# Shaping a minibinder for a YbaK domain protein

The target is a YbaK/aminoacyl-tRNA synthetase-associated domain-containing protein from unclassified Candidatus Omnitrophota.

Target sequence: MKTVNTLYDFLMEKHVPFQTIPHQKTYTALSTANEEHVPPRQVAKAVIVKADGTDVMVVIPANRMLNLFKLSDALGTTSIKVEEEREFKELFPGCELGAMPPIGSLYDMPSIVDVRLTENKEIFFNGGTHKESVKIATADFLRISEAEIADLVAE

Starting binder: DRDESRRRFLEYLREAIASFDPDDDYYLQILYIIVKRMLRRYMSDRDRRRYERRANRAFNNSRDPDDRFAELKDVFLEVLDEIEEEQ

This is the structural model for those sequences.
Amino acid sequence: MKTVNTLYDFLMEKHVPFQTIPHQKTYTALSTANEEHVPPRQVAKAVIVKADGTDVMVVIPANRMLNLFKLSDALGTTSIKVEEEREFKELFPGCELGAMPPIGSLYDMPSIVDVRLTENKEIFFNGGTHKESVKIATADFLRISEAEIADLVAE
Amino acid sequence: DRDESRRRFLEYLREAIASFDPDDDYYLQILYIIVKRMLRRYMSDRDRRRYERRANRAFNNSRDPDDRFAELKDVFLEVLDEIEEEQ
């Protein structure tokens, strides 16, 4: 039980420099960005979908909305459903729901990232609780997550 | 439309990479990652291995490090052209 992969252990194992930023409890990626005084486009949020029977982590900027048609096209799938909390809660041990780090490889989950996040040299995301954000270089995030990169957001 | 979505994404990449500062190591790293992800997603095993070797050689070019970005960009553009030719 003490060997459960945590965000910090994972980042240290991958030799990724990171900064932790405690903040007041927030419940949305947009309110987290506001509390930290960070442009929302630099804050990553995770959306969990079931795509043709497979759980996939979709990562997009906090100020954008997922476009399911673009996602379906990018994954080459025909059945996509955004998962409810009760459907994915067991996939993220140790995380408060809605505060999951957007790193699919941490959870052995395939992931796909919206290309606009590459415009930011650093990204911010919730570190497993609603009171903590983590900042890392975007290049490190892309490398360790092994995510696909695509155009995923609504216009 | 799947073909339109792909065309828009590839157009976005062309414009974004054209704006990258070739002297900024961050953009060298991003370009390298983008190339490898496009190869994994769109290329057959044979073509993927060929382009991966070129991309790796370009990224790790210690002999002429100032050429790394331009060489990677050449790989990126060739990969894009092949993807677009397949419709």
């Amino acid at each position: 039980m003490k060997t459960v992969n945590t965000l910090y252990d994972f980042l240290m194992e991958k030799h990724v420099p990171f900064q932790t930023i405690p903040h007041q409890k927030t419940y949305t990626a947009l309110s987290t960005a506001n509390e930290e005084h960070v442009p929302p486009r630099q804050v990553a949020k995770a959306v969990i979908v079931k795509a043709d029977g497979t759980d996939v982590m979709v990562v997009i900027p906090a100020n954008r909305m997922l476009n399911l048609f673009k996602l379906s096209d990018a994954l080459g799938t025909t059945s996509i459903k955004v998962e409810e909390e009760r459907e994915f809660k067991e996939l993220f041990p140790g995380c408060e729901l809605g505060a999951m780090p957007p790193i699919g490889s941490l959870y052995d989950m395939p992931s796909i990232v919206d290309v606009r996040l590459t415009e930011n040299k650093e990204i911010f995301f919730n570190g497993g609780t609603h009171k903590e954000s983590v900042k890392i270089a975007t290049a490190d995030f892309l490398r360790i997550s092994e995510a696909e990169i695509a155009d995923l957001v609504a216009e | 439309d799947r073909d339109e979505s792909r065309r828009r994404f590839l157009e976005y990449l062309r414009e974004a990479i054209a704006s990258f500062d070739p002297d900024d190591d961050y953009y060298l790293q991003i370009l390298y990652i983008i190339v490898k992800r496009m190869l994994r997603r769109y290329m057959s095993d044979r073509d993927r291995r060929r382009y991966e070797r070129r991309a790796n050689r370009a990224f790790n070019n210690s002999r002429d490090p100032d050429d790394r970005f331009a060489e990677l960009k050449d790989v990126f553009l060739e990969v894009l052209d092949e993807i677009e030719e397949e419709q």

All structures and binding outcomes here are computer predictions, not measurements.

## The binder's N-terminus and first loop

Q: What does asparagine in place of Arg2, at the start of the binder's first helix, do?

A: The variant is predicted to bind more weakly than the starting design. Both side chains rest against the target's Asp73, so the contacts don't explain the difference. The starting sequence remains the working design.

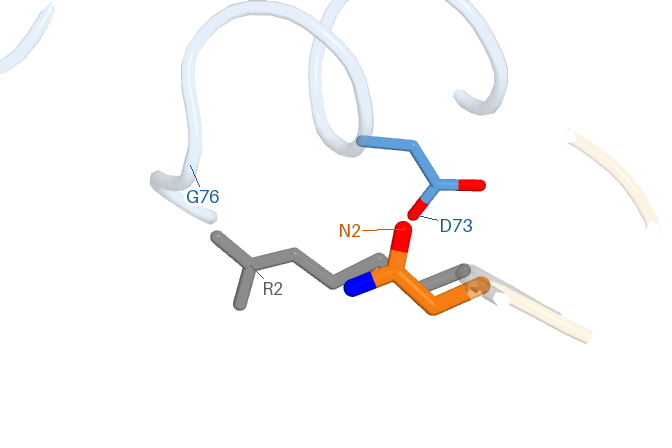
Asparagine (orange) in place of Arg2 (gray), with target residues Asp73 and Gly76 in blue. Dashes in these pictures mark polar contacts in a single prediction; the description keeps to bonds found in a majority of the models.

Q: What about histidine in place of Asp24, in the loop after that helix?

A: Predicted binding is weaker. Aspartate forms a salt bridge with the target's Lys121, whereas histidine lies against the lysine and hydrogen-bonds to it. A mostly neutral ring is probably a poorer partner for that positive charge, and Asp24 stays.

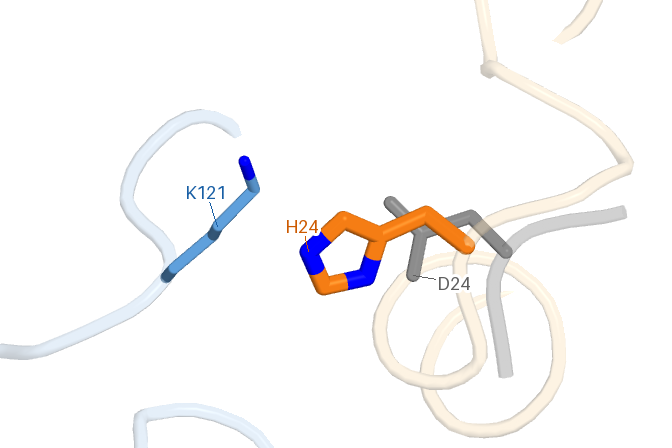
Histidine in place of Asp24, beside the target's Lys121.

Q: Does asparagine in place of Asp1, the binder's first residue, matter?

A: Predicted affinity is essentially unchanged. Either residue only grazes the target's Asp73, so the charge here seems to count for little. The swap is not kept.

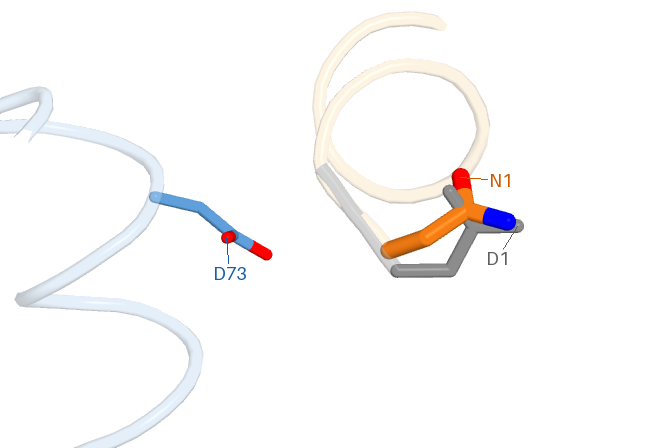
Asparagine in place of Asp1, near the target's Asp73.

## Along the binder's helices

Q: How does the binder fare with glutamate in place of Arg8 on the first helix and tyrosine in place of Ile30 on the second?

A: It is predicted to bind far worse, and both swaps are dropped. In the working design, Arg8 forms a salt bridge with the target's Glu155, despite lying near its positive Lys70, and Ile30 sits against the target's Ala139. The variant cannot be placed reliably on the target. Charge reversal, added bulk or both could be responsible.

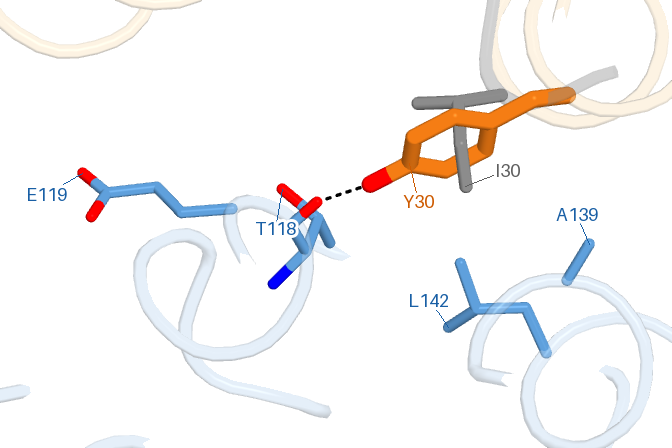
Tyrosine in place of Ile30, with target residues Thr118, Glu119, Ala139 and Leu142.

Q: What follows from phenylalanine in place of Ile33, a turn further along the second helix?

A: This is expected to reduce affinity, so it is set aside. Isoleucine touches the target's Ala139 and Leu142, while the ring trades Ala139 for Ile149. The binder's Ile30 picks up the target's Thr118, but its Arg37 and Arg40 lose hydrogen bonds to the target backbone. The rigid ring may be shifting how the helix sits.

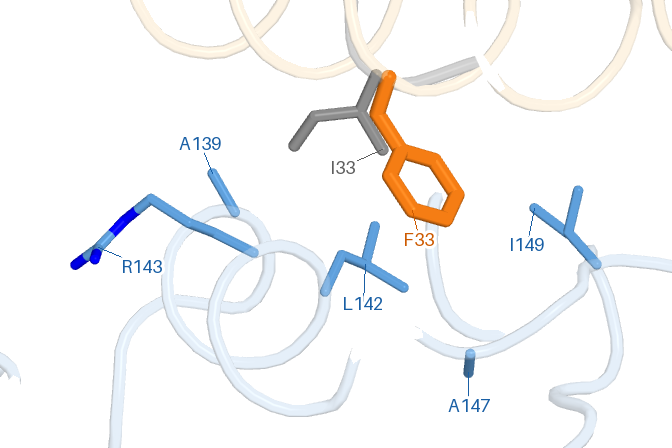
Phenylalanine in place of Ile33, among target residues including Ala139, Leu142 and Ile149.

Q: And tryptophan in place of Ile30, on its own?

A: Predicted binding is much weaker. Where isoleucine fits against the target's Ala139, tryptophan leaves no trustworthy bound arrangement. Together with the earlier tyrosine variant, this suggests too little room for a large aromatic ring. Ile30 stays.

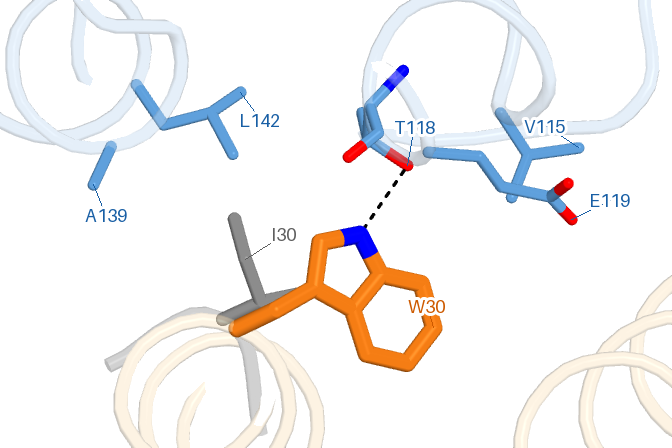
Tryptophan in place of Ile30, with target residues including Thr118, Ala139 and Leu142.

## Around the target's Leu142 and Ile149

Q: What is the effect of glutamine in place of Arg37, on the second helix?

A: The variant is predicted to bind worse and is not kept. Arginine hydrogen-bonds to the target backbone at Leu142 and Ala147 and lies along Glu146 and Ile149. Glutamine bonds to the backbone at Ala147 and Ile149 but no longer reaches Leu142, and the binder's Arg40 loses its hydrogen bonds and salt bridge. Losing touch with the target's Leu142 may be part of the cost.

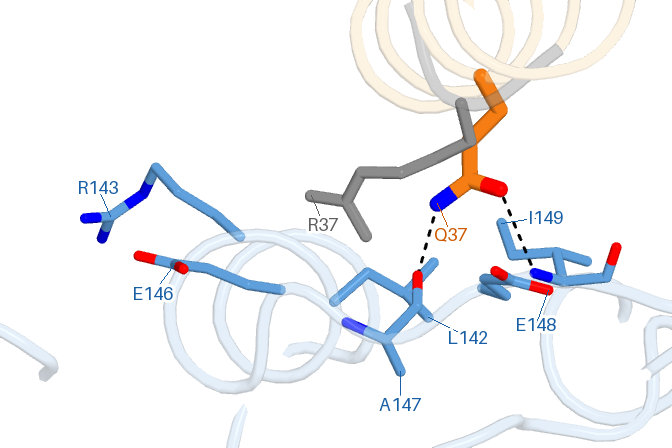
Glutamine in place of Arg37, with target residues including Leu142, Ala147 and Ile149.

Q: Does lysine in place of Arg40, on the next turn, make a difference?

A: Predicted binding is about the same, and Arg40 stays. Lysine gives up arginine's salt bridge to the target's Glu148 and its bonds to the backbone of Glu146 and Ala147, finding no lasting partner. Those links may be dispensable, or their loss may be offset as the binder's Tyr12 and Ala16 settle against the target's Glu119.

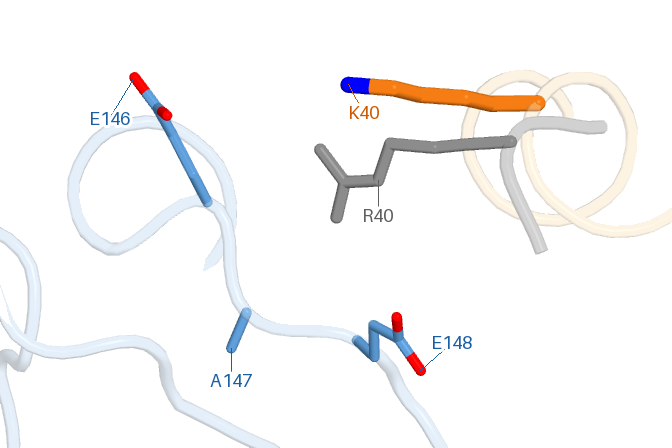
Lysine in place of Arg40, with the target's Glu146, Ala147 and Glu148.

Q: What happens with tyrosine in place of Arg40 plus glutamate in place of Arg41?

A: The pair is expected to reduce affinity sharply and is discarded. Tyr40 makes no stable contact. Glu41 keeps arginine's hydrogen bond to the target backbone at Ile149, but loses its hold on the target's Ala74 and brings a negative charge close to the target's Glu148. Repulsion is a plausible cause, though neither swap is tested alone.

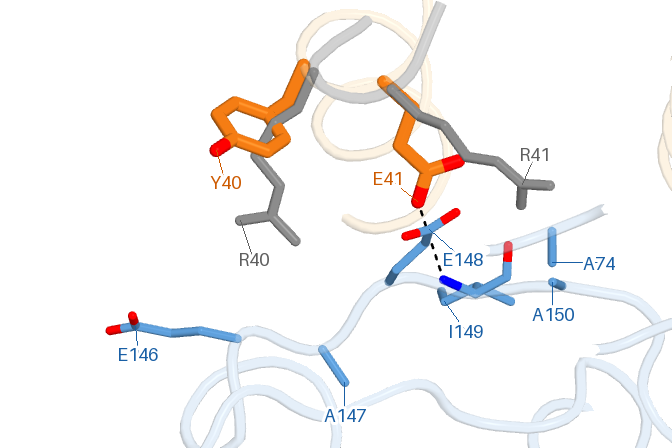
Tyrosine in place of Arg40 and glutamate in place of Arg41, with target residues including Ala74, Glu148 and Ile149.

Q: How does glutamate in place of Ile33 compare with the working design?

A: It is predicted to bind more tightly. Glutamate preserves isoleucine's contacts with the target's Ala139 and Leu142 and also reaches Arg143. Its flexible stem probably supplies the packing while its acidic tip suits the nearby positive charge. On the binder's first helix, Tyr12 and Ala16 now meet the target's Glu119, and Leu13 meets the target's Val115, although the binder's Tyr26 loses its hydrogen bonds to the target backbone. Glu33 joins the working design.

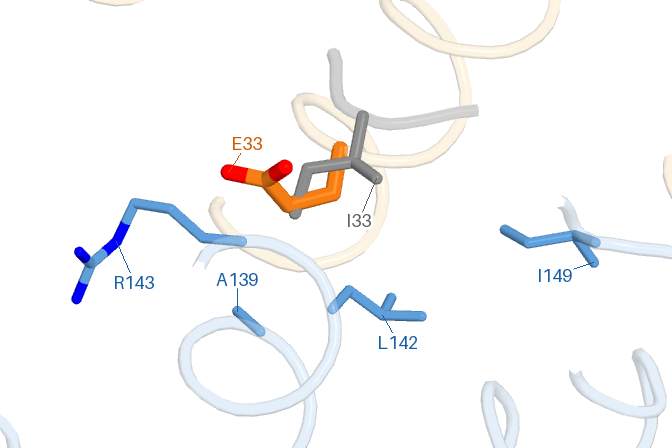
Glutamate in place of Ile33, with the target's Ala139, Leu142, Arg143 and Ile149.

## The patch around the target's Val115

Q: What does methionine in place of Phe9, on the first helix, change?

A: Predicted affinity holds about level, so the swap is not adopted. Methionine covers the target's Val115, Ile149 and Ala150 as phenylalanine does, but misses Asp151. This nonpolar patch apparently does not require an aromatic ring.

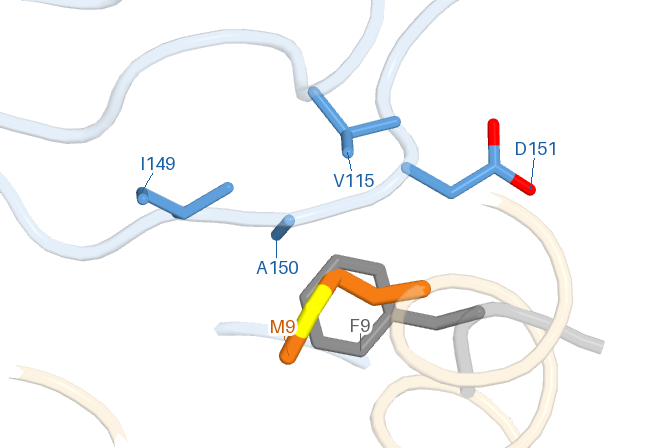
Methionine in place of Phe9, with the target's Val115, Ile149, Ala150 and Asp151.

Q: What about leucine in place of Phe9 together with isoleucine in place of Arg37?

A: This combination is expected to enhance affinity. Leu9 keeps the target's Val115, Ile149 and Ala150 covered and lets go of Asp151. Ile37 gives up arginine's hydrogen bonds to the target backbone but still nestles against the target's Leu142 and Ile149. A compact hydrocarbon may suit those greasy neighbours better than a long, charged chain, though this variant alone cannot assign the credit. Both swaps enter the working design.

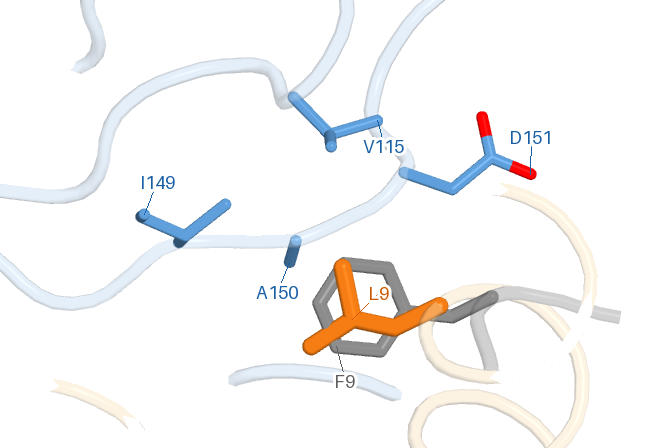
Leucine in place of Phe9, with the target's Val115, Ile149, Ala150 and Asp151.

## The first helix and its surroundings

Q: How does valine in place of Arg2 fare?

A: The variant is predicted to bind about as well, and Arg2 stays. In the working design, Arg2 hydrogen-bonds to the target backbone at Asp73 and Leu75 and leans on Gly76. Valine merely brushes that region, which suggests these bonds near the binder's tip add little.

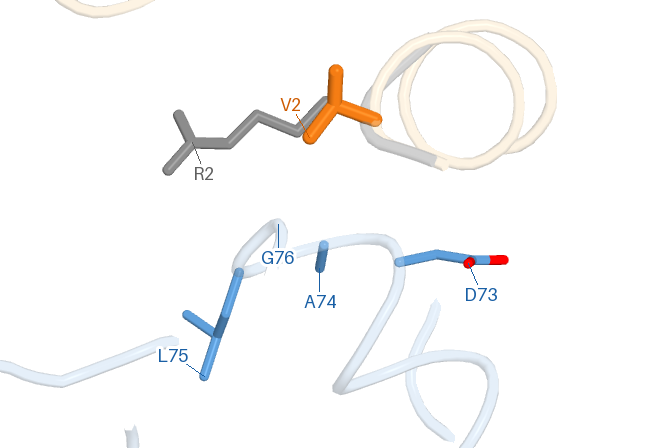
Valine in place of Arg2, with the target's Asp73, Ala74, Leu75 and Gly76.

Q: What comes of glutamate in place of both Ala16 on the first helix and Gln29 on the second?

A: Predicted binding hardly moves, and neither swap is kept. Ala16 touches the target's Glu119. Glutamate adds hydrogen bonds to the target's Thr118 and the Glu119 backbone, but puts like charges together, and the binder's Tyr27 loses its own bond to that backbone. Gains and costs may cancel. Binder position 29 only skims the target's Ala139 either way.

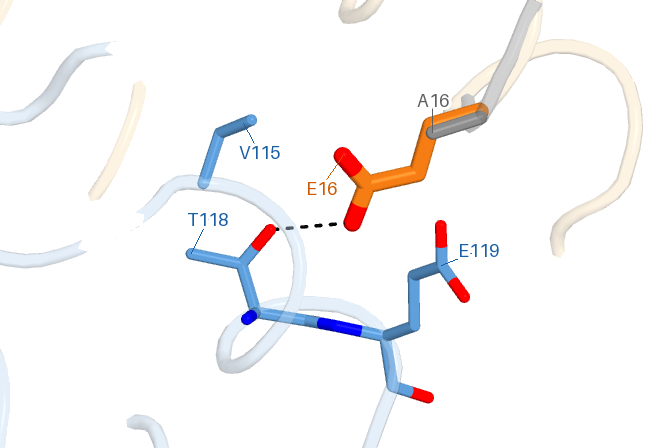
Glutamate in place of Ala16, with the target's Val115, Thr118 and Glu119.

Q: What about tyrosine in place of both Arg8 and the loop residue Phe20?

A: The variant is predicted to bind more weakly and is set aside. By now Arg8 forms salt bridges with the target's Asp73 and Asp151, and tyrosine holds on to neither. Tyr20 gains a hydrogen bond to the target backbone at Thr118, where phenylalanine hardly made contact. The lost salt bridges seem the likelier cause, but the two effects cannot be separated.

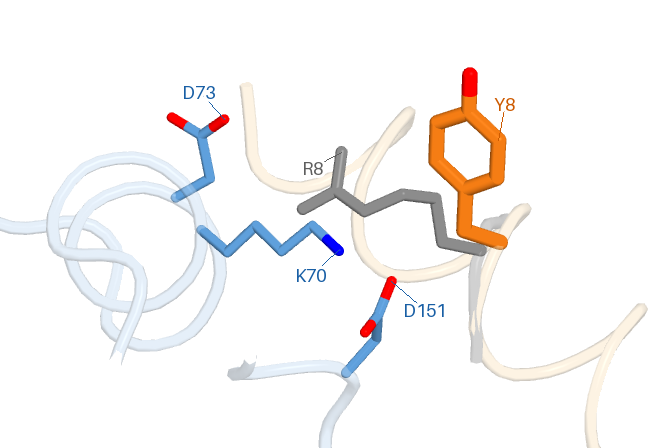
Tyrosine in place of Arg8, with the target's Lys70, Asp73 and Asp151.

Q: What happens with phenylalanine back in place of Leu9?

A: Predicted affinity is much the same, so Leu9 remains. The ring covers the same nonpolar patch and regains the target's Asp151, while the binder's Arg8 loses its salt bridge to the target's Asp73. Since undoing this swap makes so little difference, the earlier paired gain probably comes mainly from Ile37.

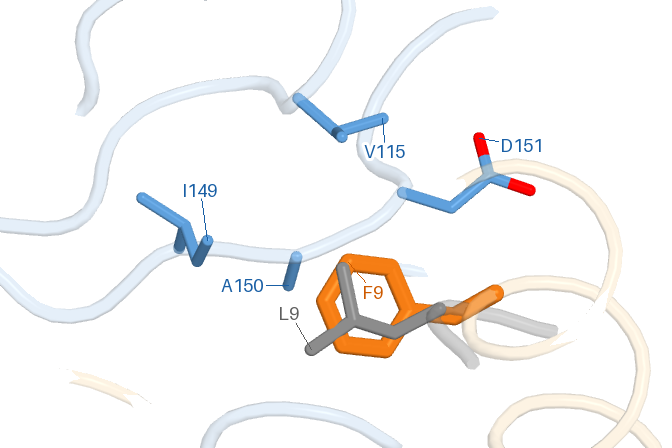
Phenylalanine in place of Leu9, with the target's Val115, Ile149, Ala150 and Asp151.

## The whole interface

The best design carries leucine in place of Phe9, glutamate in place of Ile33 and isoleucine in place of Arg37. It is predicted to bind better than the starting design, and its interface is modelled with confidence.

Final binder: DRDESRRRLLEYLREAIASFDPDDDYYLQILYEIVKIMLRRYMSDRDRRRYERRANRAFNNSRDPDDRFAELKDVFLEVLDEIEEEQ

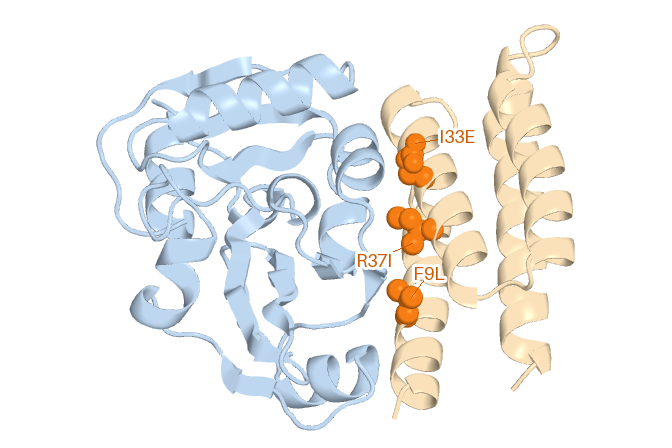
The final complex, with the target in pale blue, the binder in pale orange and the changed side chains as orange spheres.

The predictions favor a nonpolar core of modest side chains. Binder position 9 covers the target's Val115, Ile149 and Ala150, and accepts leucine, phenylalanine or methionine. Isoleucine suits position 30, against the target's Thr118, Thr138 and Ala139, and position 37, against its Leu142 and Ile149.

Around that core, they favor complementary charges: glutamate at binder position 33 near the target's Arg143, and aspartate at 24 beside its Lys121. Arginines at 8 and 41 face acidic target residues and look worth keeping, though that evidence comes from paired swaps.

The predictions argue against bulky aromatic rings at binder positions 30 and 33, glutamine at 37, histidine at 24, asparagine at 2 and probably an acid facing the target's Glu148. Extra hydrogen bonds alone do not reliably raise predicted affinity, and side chains that fit the space and match the local charge appear to matter more.